Our target is a bacterial carboxymuconolactone decarboxylase-like domain-containing protein, with this sequence: MKKKSGLPFSYNRFQEEFPEIEKQYDQLARKCHASGPLNEKTRRLIKLGMAIGSNSEGAIKSHTRRALALGITPKEIRHAVLLGLTTIGFPKMVAALNWAHEALEEGPIKHQRGD

We start from this 85-residue helical minibinder: GQEEKDRRIEELVEELREFAAENPDEAEMVLDAVRKFQDFRAENPGNDDEVADYADYRSDLLQLLGAADRAIDLLFAIVLVLRSN

Predicted complex (target, then binder):
Amino acid sequence: MKKKSGLPFSYNRFQEEFPEIEKQYDQLARKCHASGPLNEKTRRLIKLGMAIGSNSEGAIKSHTRRALALGITPKEIRHAVLLGLTTIGFPKMVAALNWAHEALEEGPIKHQRGD
Amino acid sequence: GQEEKDRRIEELVEELREFAAENPDEAEMVLDAVRKFQDFRAENPGNDDEVADYADYRSDLLQLLGAADRAIDLLFAIVLVLRSN
Repeated sequence: MKKKSGLPFSYNRFQEEFPEIEKQYDQLARKCHASGPLNEKTRRLIKLGMAIGSNSEGAIKSHTRRALALGITPKEIRHAVLLGLTTIGFPKMVAALNWAHEALEEGPIKHQRGD
Repeated sequence: GQEEKDRRIEELVEELREFAAENPDEAEMVLDAVRKFQDFRAENPGNDDEVADYADYRSDLLQLLGAADRAIDLLFAIVLVLRSN
């Protein structure tokens, strides 16, 4: 069976078959997000670092835009990518840098509808 | 003020619903996130920080599930509104 892009089959089936497990996972995840002393910008930079480590184009772009929206600067974002040089290697660091640059060119998250 | 916050959040929720209507392949995932956000917000009145944390988690989940950037960005805009004074 071939999955369609944009909507994972396994997510829909998971919710339908195991709704109590999904509910408990949801409550656990929110506690992870709020349970420590790290401020919001620090948490966001750590999530960006995890995306850089995964070397995922979508994750790096999305986390870069969300970091910008919280006031994290382009210089701080580029520095976070550079830190990957010694942990994920030069080719992966440069790929992450290119994707972060693409997201920086798009600018911060904004609402496009007027009035 | 809080009235303007609520109005802005409802505008963003409506944009998410419009996105779902225009993108049927993602509609179930996006509308589920909207419903759960609204339920959580109703269960936690006056607690913008916890509601923002929940919306932030939902935006991470949409990204992991491969939702379009537009849906992720709209949900995160709700986080920004909830964090504003």

The site is mostly helical and rich in charge. The binder's second helix lies against target Pro8, Tyr11 and Asn12. Its third passes target Asp26 and Ala29 and brings Asp60 up to a basic cluster, Arg44, Lys47 and Arg66. Its fourth runs along target Arg65, Ala69, Leu70 and Ile109. Every structure and binding effect we discuss is a prediction, and may be mistaken.

## Mutant 1: R58Y

We begin with R58Y, in the third helix, and predicted affinity is about the same. Binder Arg58 forms a salt bridge with target Asp26, and tyrosine offers a hydrogen bond instead, while binder Tyr54 loses hold of that aspartate. A positive charge here seems dispensable. The starting sequence remains our working design.

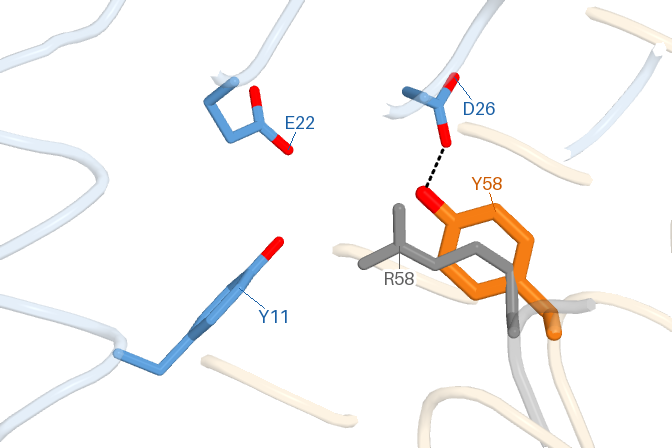
R58Y near target Tyr11, Glu22 and Asp26, with the old side chain gray, the new one orange and target residues blue. Only one of the repeated predictions is pictured each time, with dashes for its possible hydrogen bonds; the text counts only contacts that most of the models share.

## Mutant 2: E28P

With E28P, in the second helix, the modelled interaction gets stronger. The glutamate rests on target Asn12 but sits close to another negative charge, target Glu16. Proline keeps the Asn12 contact and adds target Pro8, and binder Met29 now reaches target Tyr11. Less repulsion and more nonpolar contact probably explain the gain. We carry E28P forward.

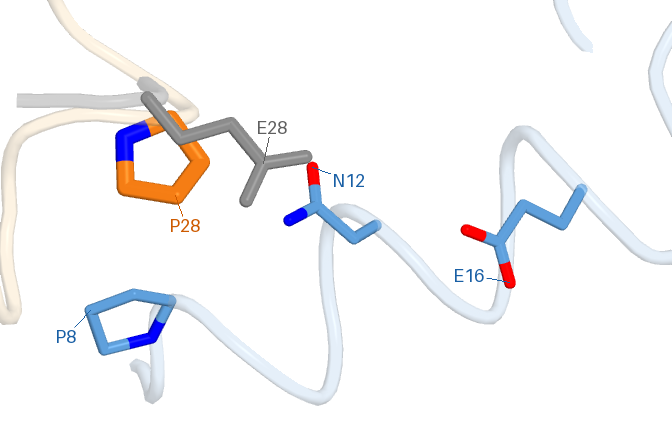
E28P beside target Pro8, Asn12 and Glu16.

## Mutant 3: L80K

Next is L80K, in the fourth helix, and predicted affinity is lower. Leucine lies against target Ala69 and His111. With lysine, the binder has no reliable placement, so we have no new contacts to read. A charged tip plausibly suits this largely nonpolar spot poorly. Leucine stays.

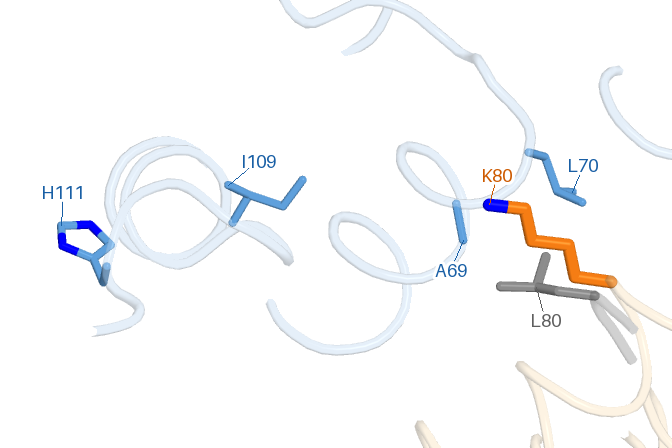
L80K with target Ala69, Leu70, Ile109 and His111.

## Mutant 4: A77E

A77E, a turn earlier in that helix, makes little difference to predicted affinity. Alanine touches target His111, whereas glutamate only grazes target Ile109. This looks like an edge position with room for a charge, and we keep alanine.

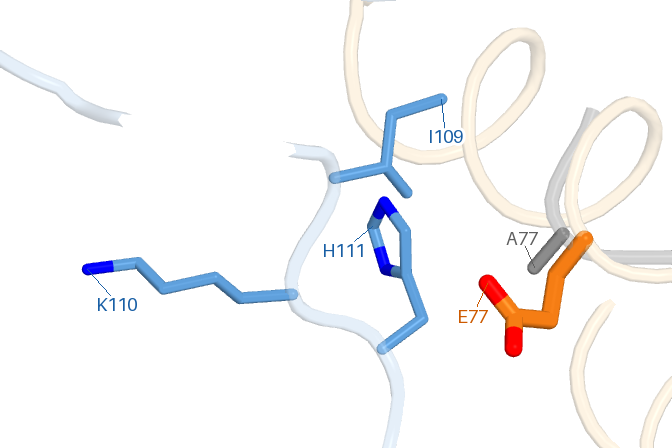
A77E beside target Ile109, Lys110 and His111.

## Mutant 5: R35K/Y57P

Under R35K/Y57P, the modelled interaction gets much weaker. Binder Arg35, in the second helix, has no lasting target contact, while Tyr57, in the third, rests on target Ala29. The mutant's position is uncertain. Proline is the likelier culprit, since it removes the ring and a backbone hydrogen bond in mid-helix, but the swaps are not separated. We keep neither.

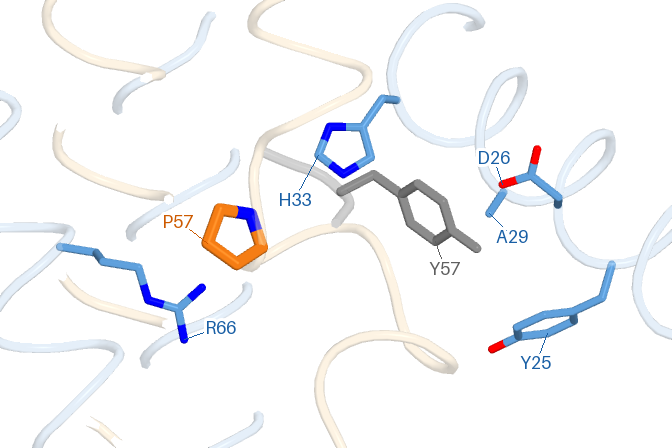
Y57P, overlaid on the earlier pose, with target Tyr25, Asp26, Ala29 and His33.

## Mutant 6: D69V

For D69V, at the start of the fourth helix, predicted affinity is far lower. The aspartate lies against target Arg65 and forms a salt bridge with it. Valine cannot pair with that charge, and no dependable binding arrangement emerges. We infer that the pairing helps hold this helix in place, and aspartate stays.

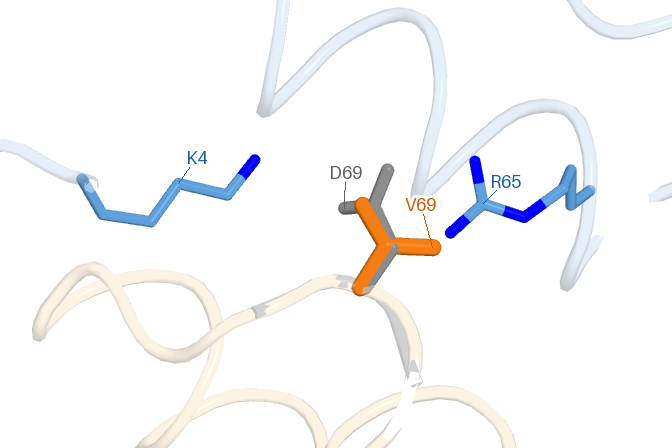
D69V, overlaid on the earlier pose, with target Lys4 and Arg65.

## Mutant 7: L80N

L80N takes us back along the fourth helix, and predicted affinity is much lower. Asparagine is near leucine in size but polar, and the complex is too uncertain to show what replaces the packing on target Ala69 and His111. Since both a charged and a neutral polar residue fare badly, hydrophobic contact probably matters here. We retain leucine.

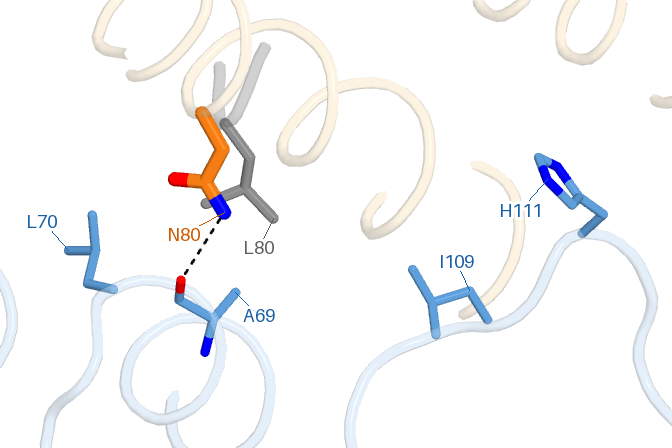
L80N among target Ala69, Leu70, Ile109 and His111.

## Mutant 8: Q63E/A77E

With Q63E/A77E, the modelled interaction holds roughly steady. In the third helix, Glu63 keeps glutamine's contact with target Ala59 and adds a hydrogen bond to its backbone. Binder Glu77 touches target His111, as alanine does. An extra hydrogen bond evidently need not bring a gain, and the working design stands.

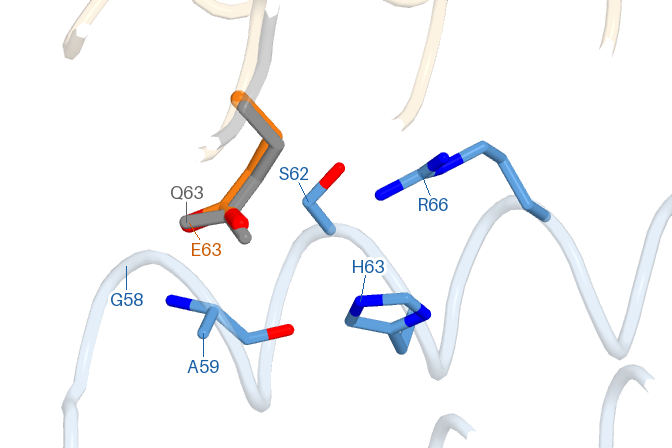
Q63E near target Ala59, Ser62, His63 and Arg66.

## Mutant 9: Q63L/F76V

Now Q63L/F76V, where predicted affinity is much lower. Binder Gln63 touches target Ala59, and Phe76, in the fourth helix, spreads across target Arg66, Ala69, Leu70 and Ile109. The mutant finds no convincing placement. Valine is probably too small to cover that patch, though losing the polar group at binder position 63 could also contribute. Both swaps are dropped.

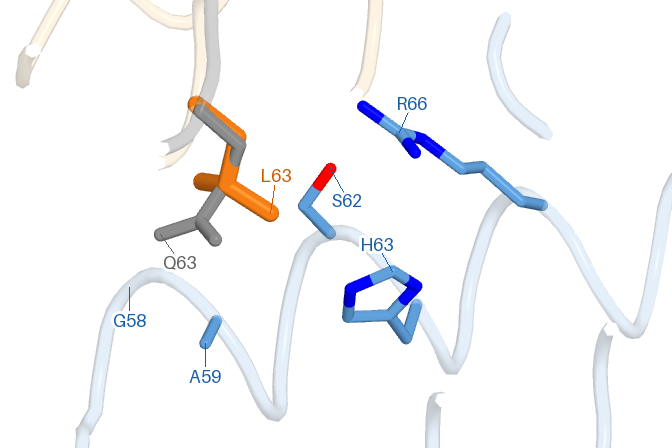
Q63L with target Ala59, Ser62, His63 and Arg66.

## Mutant 10: L61R/A68E

When we try L61R/A68E, predicted affinity is higher. Leu61, in the third helix, only brushes target Tyr25. Arginine lies against that ring and reaches target Glu22 with a salt bridge, so both its long stem and its charge find a use. Binder position 68, in a loop, has no persistent contact before or after. The contacts point to arginine, without isolating it, and both swaps join the working design.

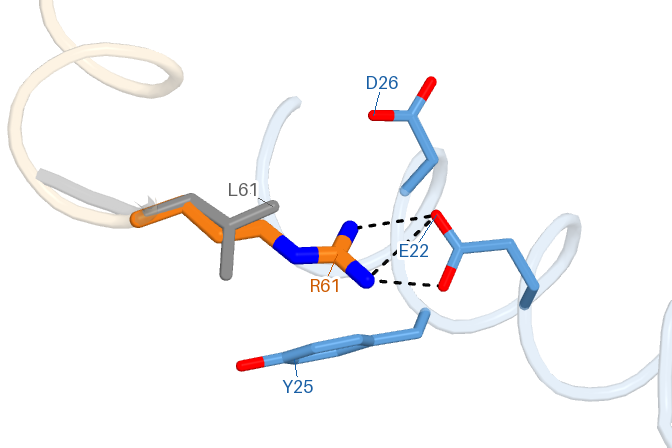
L61R beside target Glu22, Tyr25 and Asp26.

## Mutant 11: F40Y

F40Y, in the second helix, leaves predicted affinity essentially unchanged. Either ring rests on target Arg30, and the added hydroxyl shows no new partner. Elsewhere, binder Arg61 gains contact with target Tyr11 while binder Met29 and Asp32 lose their packing on it. We stay with phenylalanine.

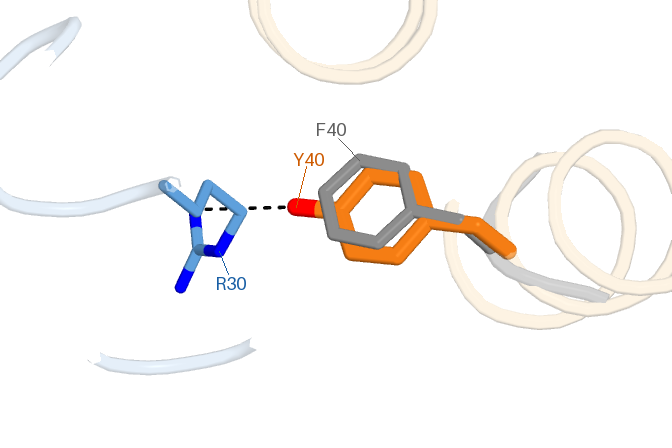
F40Y against target Arg30.

## Mutant 12: R61H/D73N

The modelled interaction gets weaker with R61H/D73N. Binder His61, shorter than arginine and mostly neutral, loses the salt bridge to target Glu22 and only skims target Tyr11 and Tyr25. In the fourth helix, Asn73 still touches target Ile109 but lacks aspartate's salt bridge to target Arg65. Either lost charge pair could account for the decline, and we take neither swap.

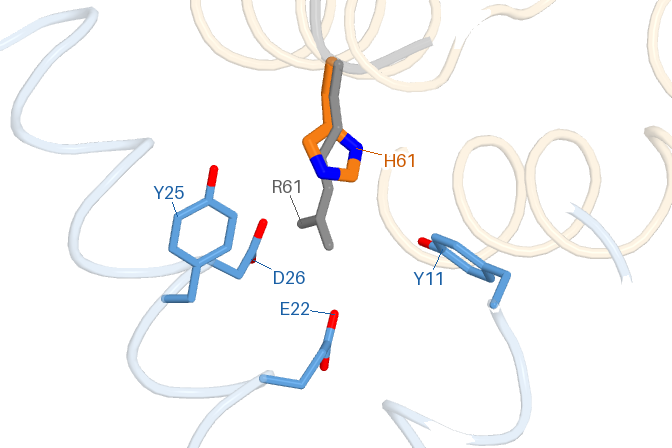
R61H near target Tyr11, Glu22, Tyr25 and Asp26.

## Mutant 13: S59M/F76Y

For S59M/F76Y, predicted affinity is far lower. Ser59, in the third helix, hydrogen-bonds to target Arg66, and binder Phe76 packs against that same arginine and the nonpolar patch beside it. We get no trustworthy structure for the mutant complex. Methionine gives up a hydroxyl, and tyrosine may force one into nonpolar surroundings, so either could be responsible. The working design is unchanged.

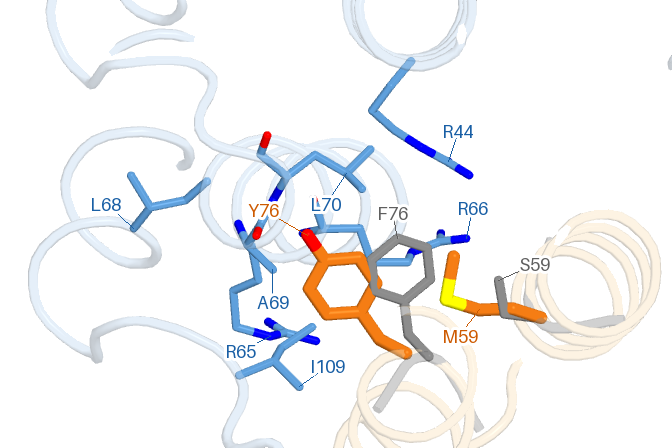
S59M/F76Y, overlaid on the earlier pose, with target Arg44, Arg66, Ala69, Leu70 and Ile109.

## Mutant 14: R61P/D69E

R61P/D69E makes the modelled interaction much weaker. The binder shifts, and its Pro61 meets target Ala59, Ser62 and His63, in place of arginine's partners Glu22 and Tyr25. Binder Glu69 keeps the salt bridge to target Arg65 but comes close to negative target Glu106. Binder Asp60 also loses target Arg44 and Arg66. Proline may distort the third helix, though we cannot apportion the loss. Both swaps are set aside.

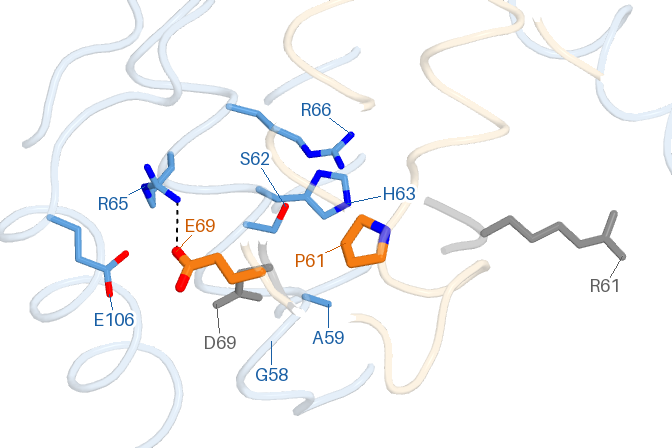
R61P/D69E, with the old binder overlaid on the new pose, near target Ala59, Ser62, His63, Arg65 and Glu106.

## Mutant 15: G66P

With G66P, in the loop between the third and fourth helices, predicted affinity is much lower. Glycine hardly meets the target, just grazing its Ser5, and the mutant has no well-defined placement. Contacts do not explain this result. Perhaps the turn needs backbone angles that glycine allows and proline forbids. Glycine stays.

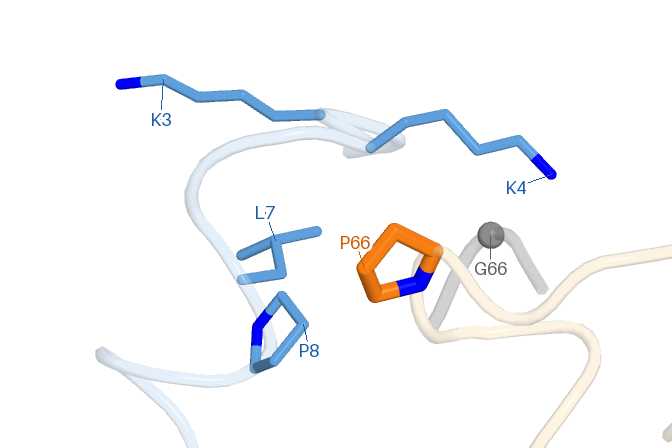
G66P near target Lys3, Lys4, Leu7 and Pro8.

## Mutant 16: Y57F

Y57F removes a hydroxyl from the third helix, and the modelled interaction gets much stronger. Tyrosine hydrogen-bonds to target Asp26 and touches target Ala29. Phenylalanine gives up that bond and settles against target Ala29, Arg30 and His33. Target Asp26 now forms salt bridges with binder Lys36 and Arg61, and binder Asp56 gains target Arg43, although binder Asp32 loses target Tyr11 and Gln15.

A reasonable reading is that losing the hydroxyl lets the ring seat better and frees the target's aspartate for charged partners. Y57F enters the working design.

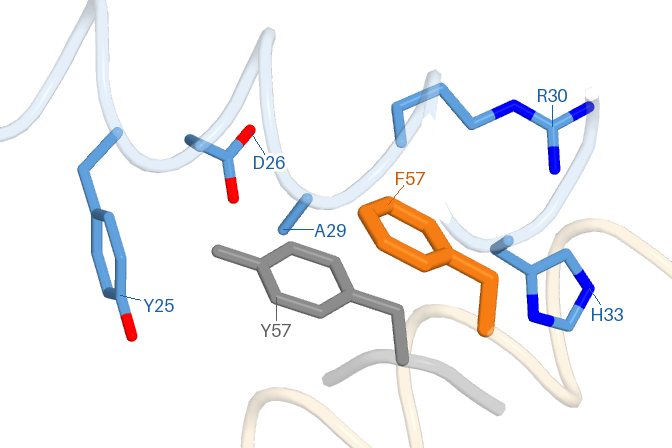
Y57F among target Tyr25, Asp26, Ala29, Arg30 and His33.

## Mutant 17: D69W/F76E

Predicted affinity is far lower for D69W/F76E, both in the fourth helix. Tryptophan touches target Lys61 and Arg65 but cannot supply aspartate's salt bridge. Binder Glu76 gains a salt bridge to target Arg66 while giving up phenylalanine's contacts with target Ala69, Leu70 and Ile109. The new charge pair apparently cannot repay the combined losses, and we keep neither swap.

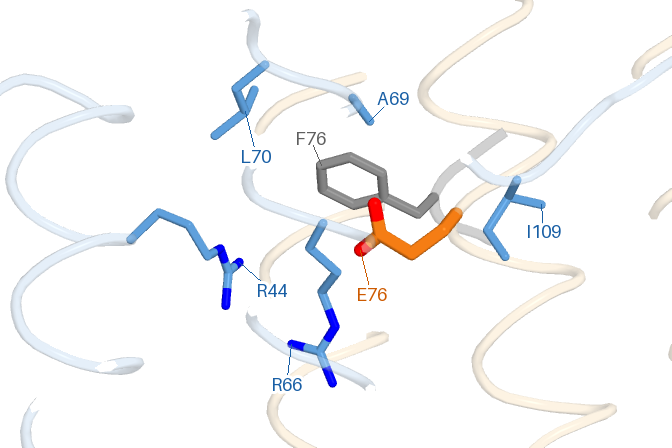
F76E with target Arg44, Arg66, Ala69, Leu70 and Ile109.

## Mutant 18: D56Q/Q63Y

With D56Q/Q63Y, both in the third helix, the modelled interaction gets much weaker. Binder Asp56 pairs with target Arg43 and Arg44, despite nearby target Glu40, and binder Gln63 touches target Ala59. Where the mutant sits is unclear. Glutamine removes attraction along with repulsion, and tyrosine may crowd its neighbours, but these remain guesses. Neither is carried forward.

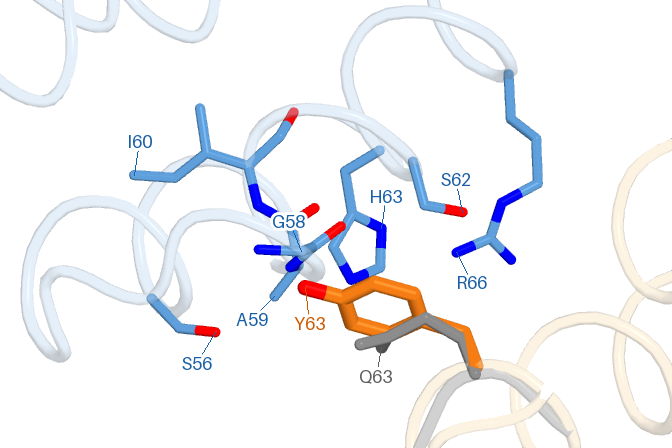
Q63Y, overlaid on the earlier pose, near target Ala59, Ser62, His63 and Arg66.

## Mutant 19: D53Y/F57Y

For D53Y/F57Y, again in the third helix, predicted affinity is lower. Binder Asp53 forms salt bridges with target Arg30 and Arg43 and hydrogen-bonds to target His33, whereas tyrosine makes only glancing contact with His33 and Arg43. Binder Tyr57 returns to target Asp26, which loses binder Lys36. That fits the earlier preference for phenylalanine and leaves the separate effect of D53Y unknown. We keep the working design.

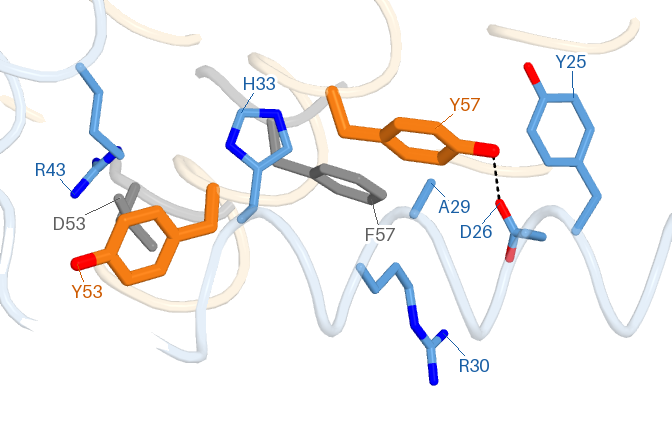
D53Y/F57Y near target Asp26, Ala29, Arg30, His33 and Arg43.

## The resulting design

The best design overall carries E28P/Y57F/L61R/A68E, and its sequence is: GQEEKDRRIEELVEELREFAAENPDEAPMVLDAVRKFQDFRAENPGNDDEVADYADFRSDRLQLLGAEDRAIDLLFAIVLVLRSN

Its predicted affinity is much higher than at the start, and its interface is modelled with confidence. In this structure, binder Glu68 also forms a salt bridge with target Lys4.

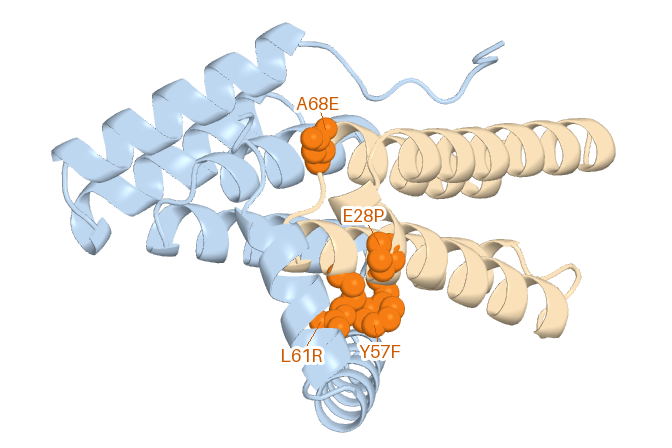
The final complex, with the target pale blue, the binder pale orange and side chains that differ from the start as orange spheres.

So what does this target want? The predictions favor nonpolar side chains on its nonpolar patches: binder Phe57 against target Ala29, Arg30 and His33, binder Leu80 against target Ala69 and His111, and binder Pro28 by target Asn12. Binder Phe76, over target Ala69, Leu70 and Ile109, probably belongs here too, though it only ever changes alongside another residue.

Around those patches, they favor complementary charge. The clearest case is binder Asp69 facing target Arg65. Binder Arg61, facing target Glu22 and Asp26, and binder Asp53, Asp56 and Asp73, facing target arginines, draw support from paired swaps and contacts. Binder Asp60 sits in the basic cluster but is untested. Binder positions 40, 58 and 77 tolerate the alternatives tried.

The predictions argue against polar residues at binder position 80, a ring hydroxyl at 57, loss of the acid at 69 and, probably, a negative charge at 28. Proline suits position 28, but disfavored mutants carry it within the third helix or in place of binder Gly66.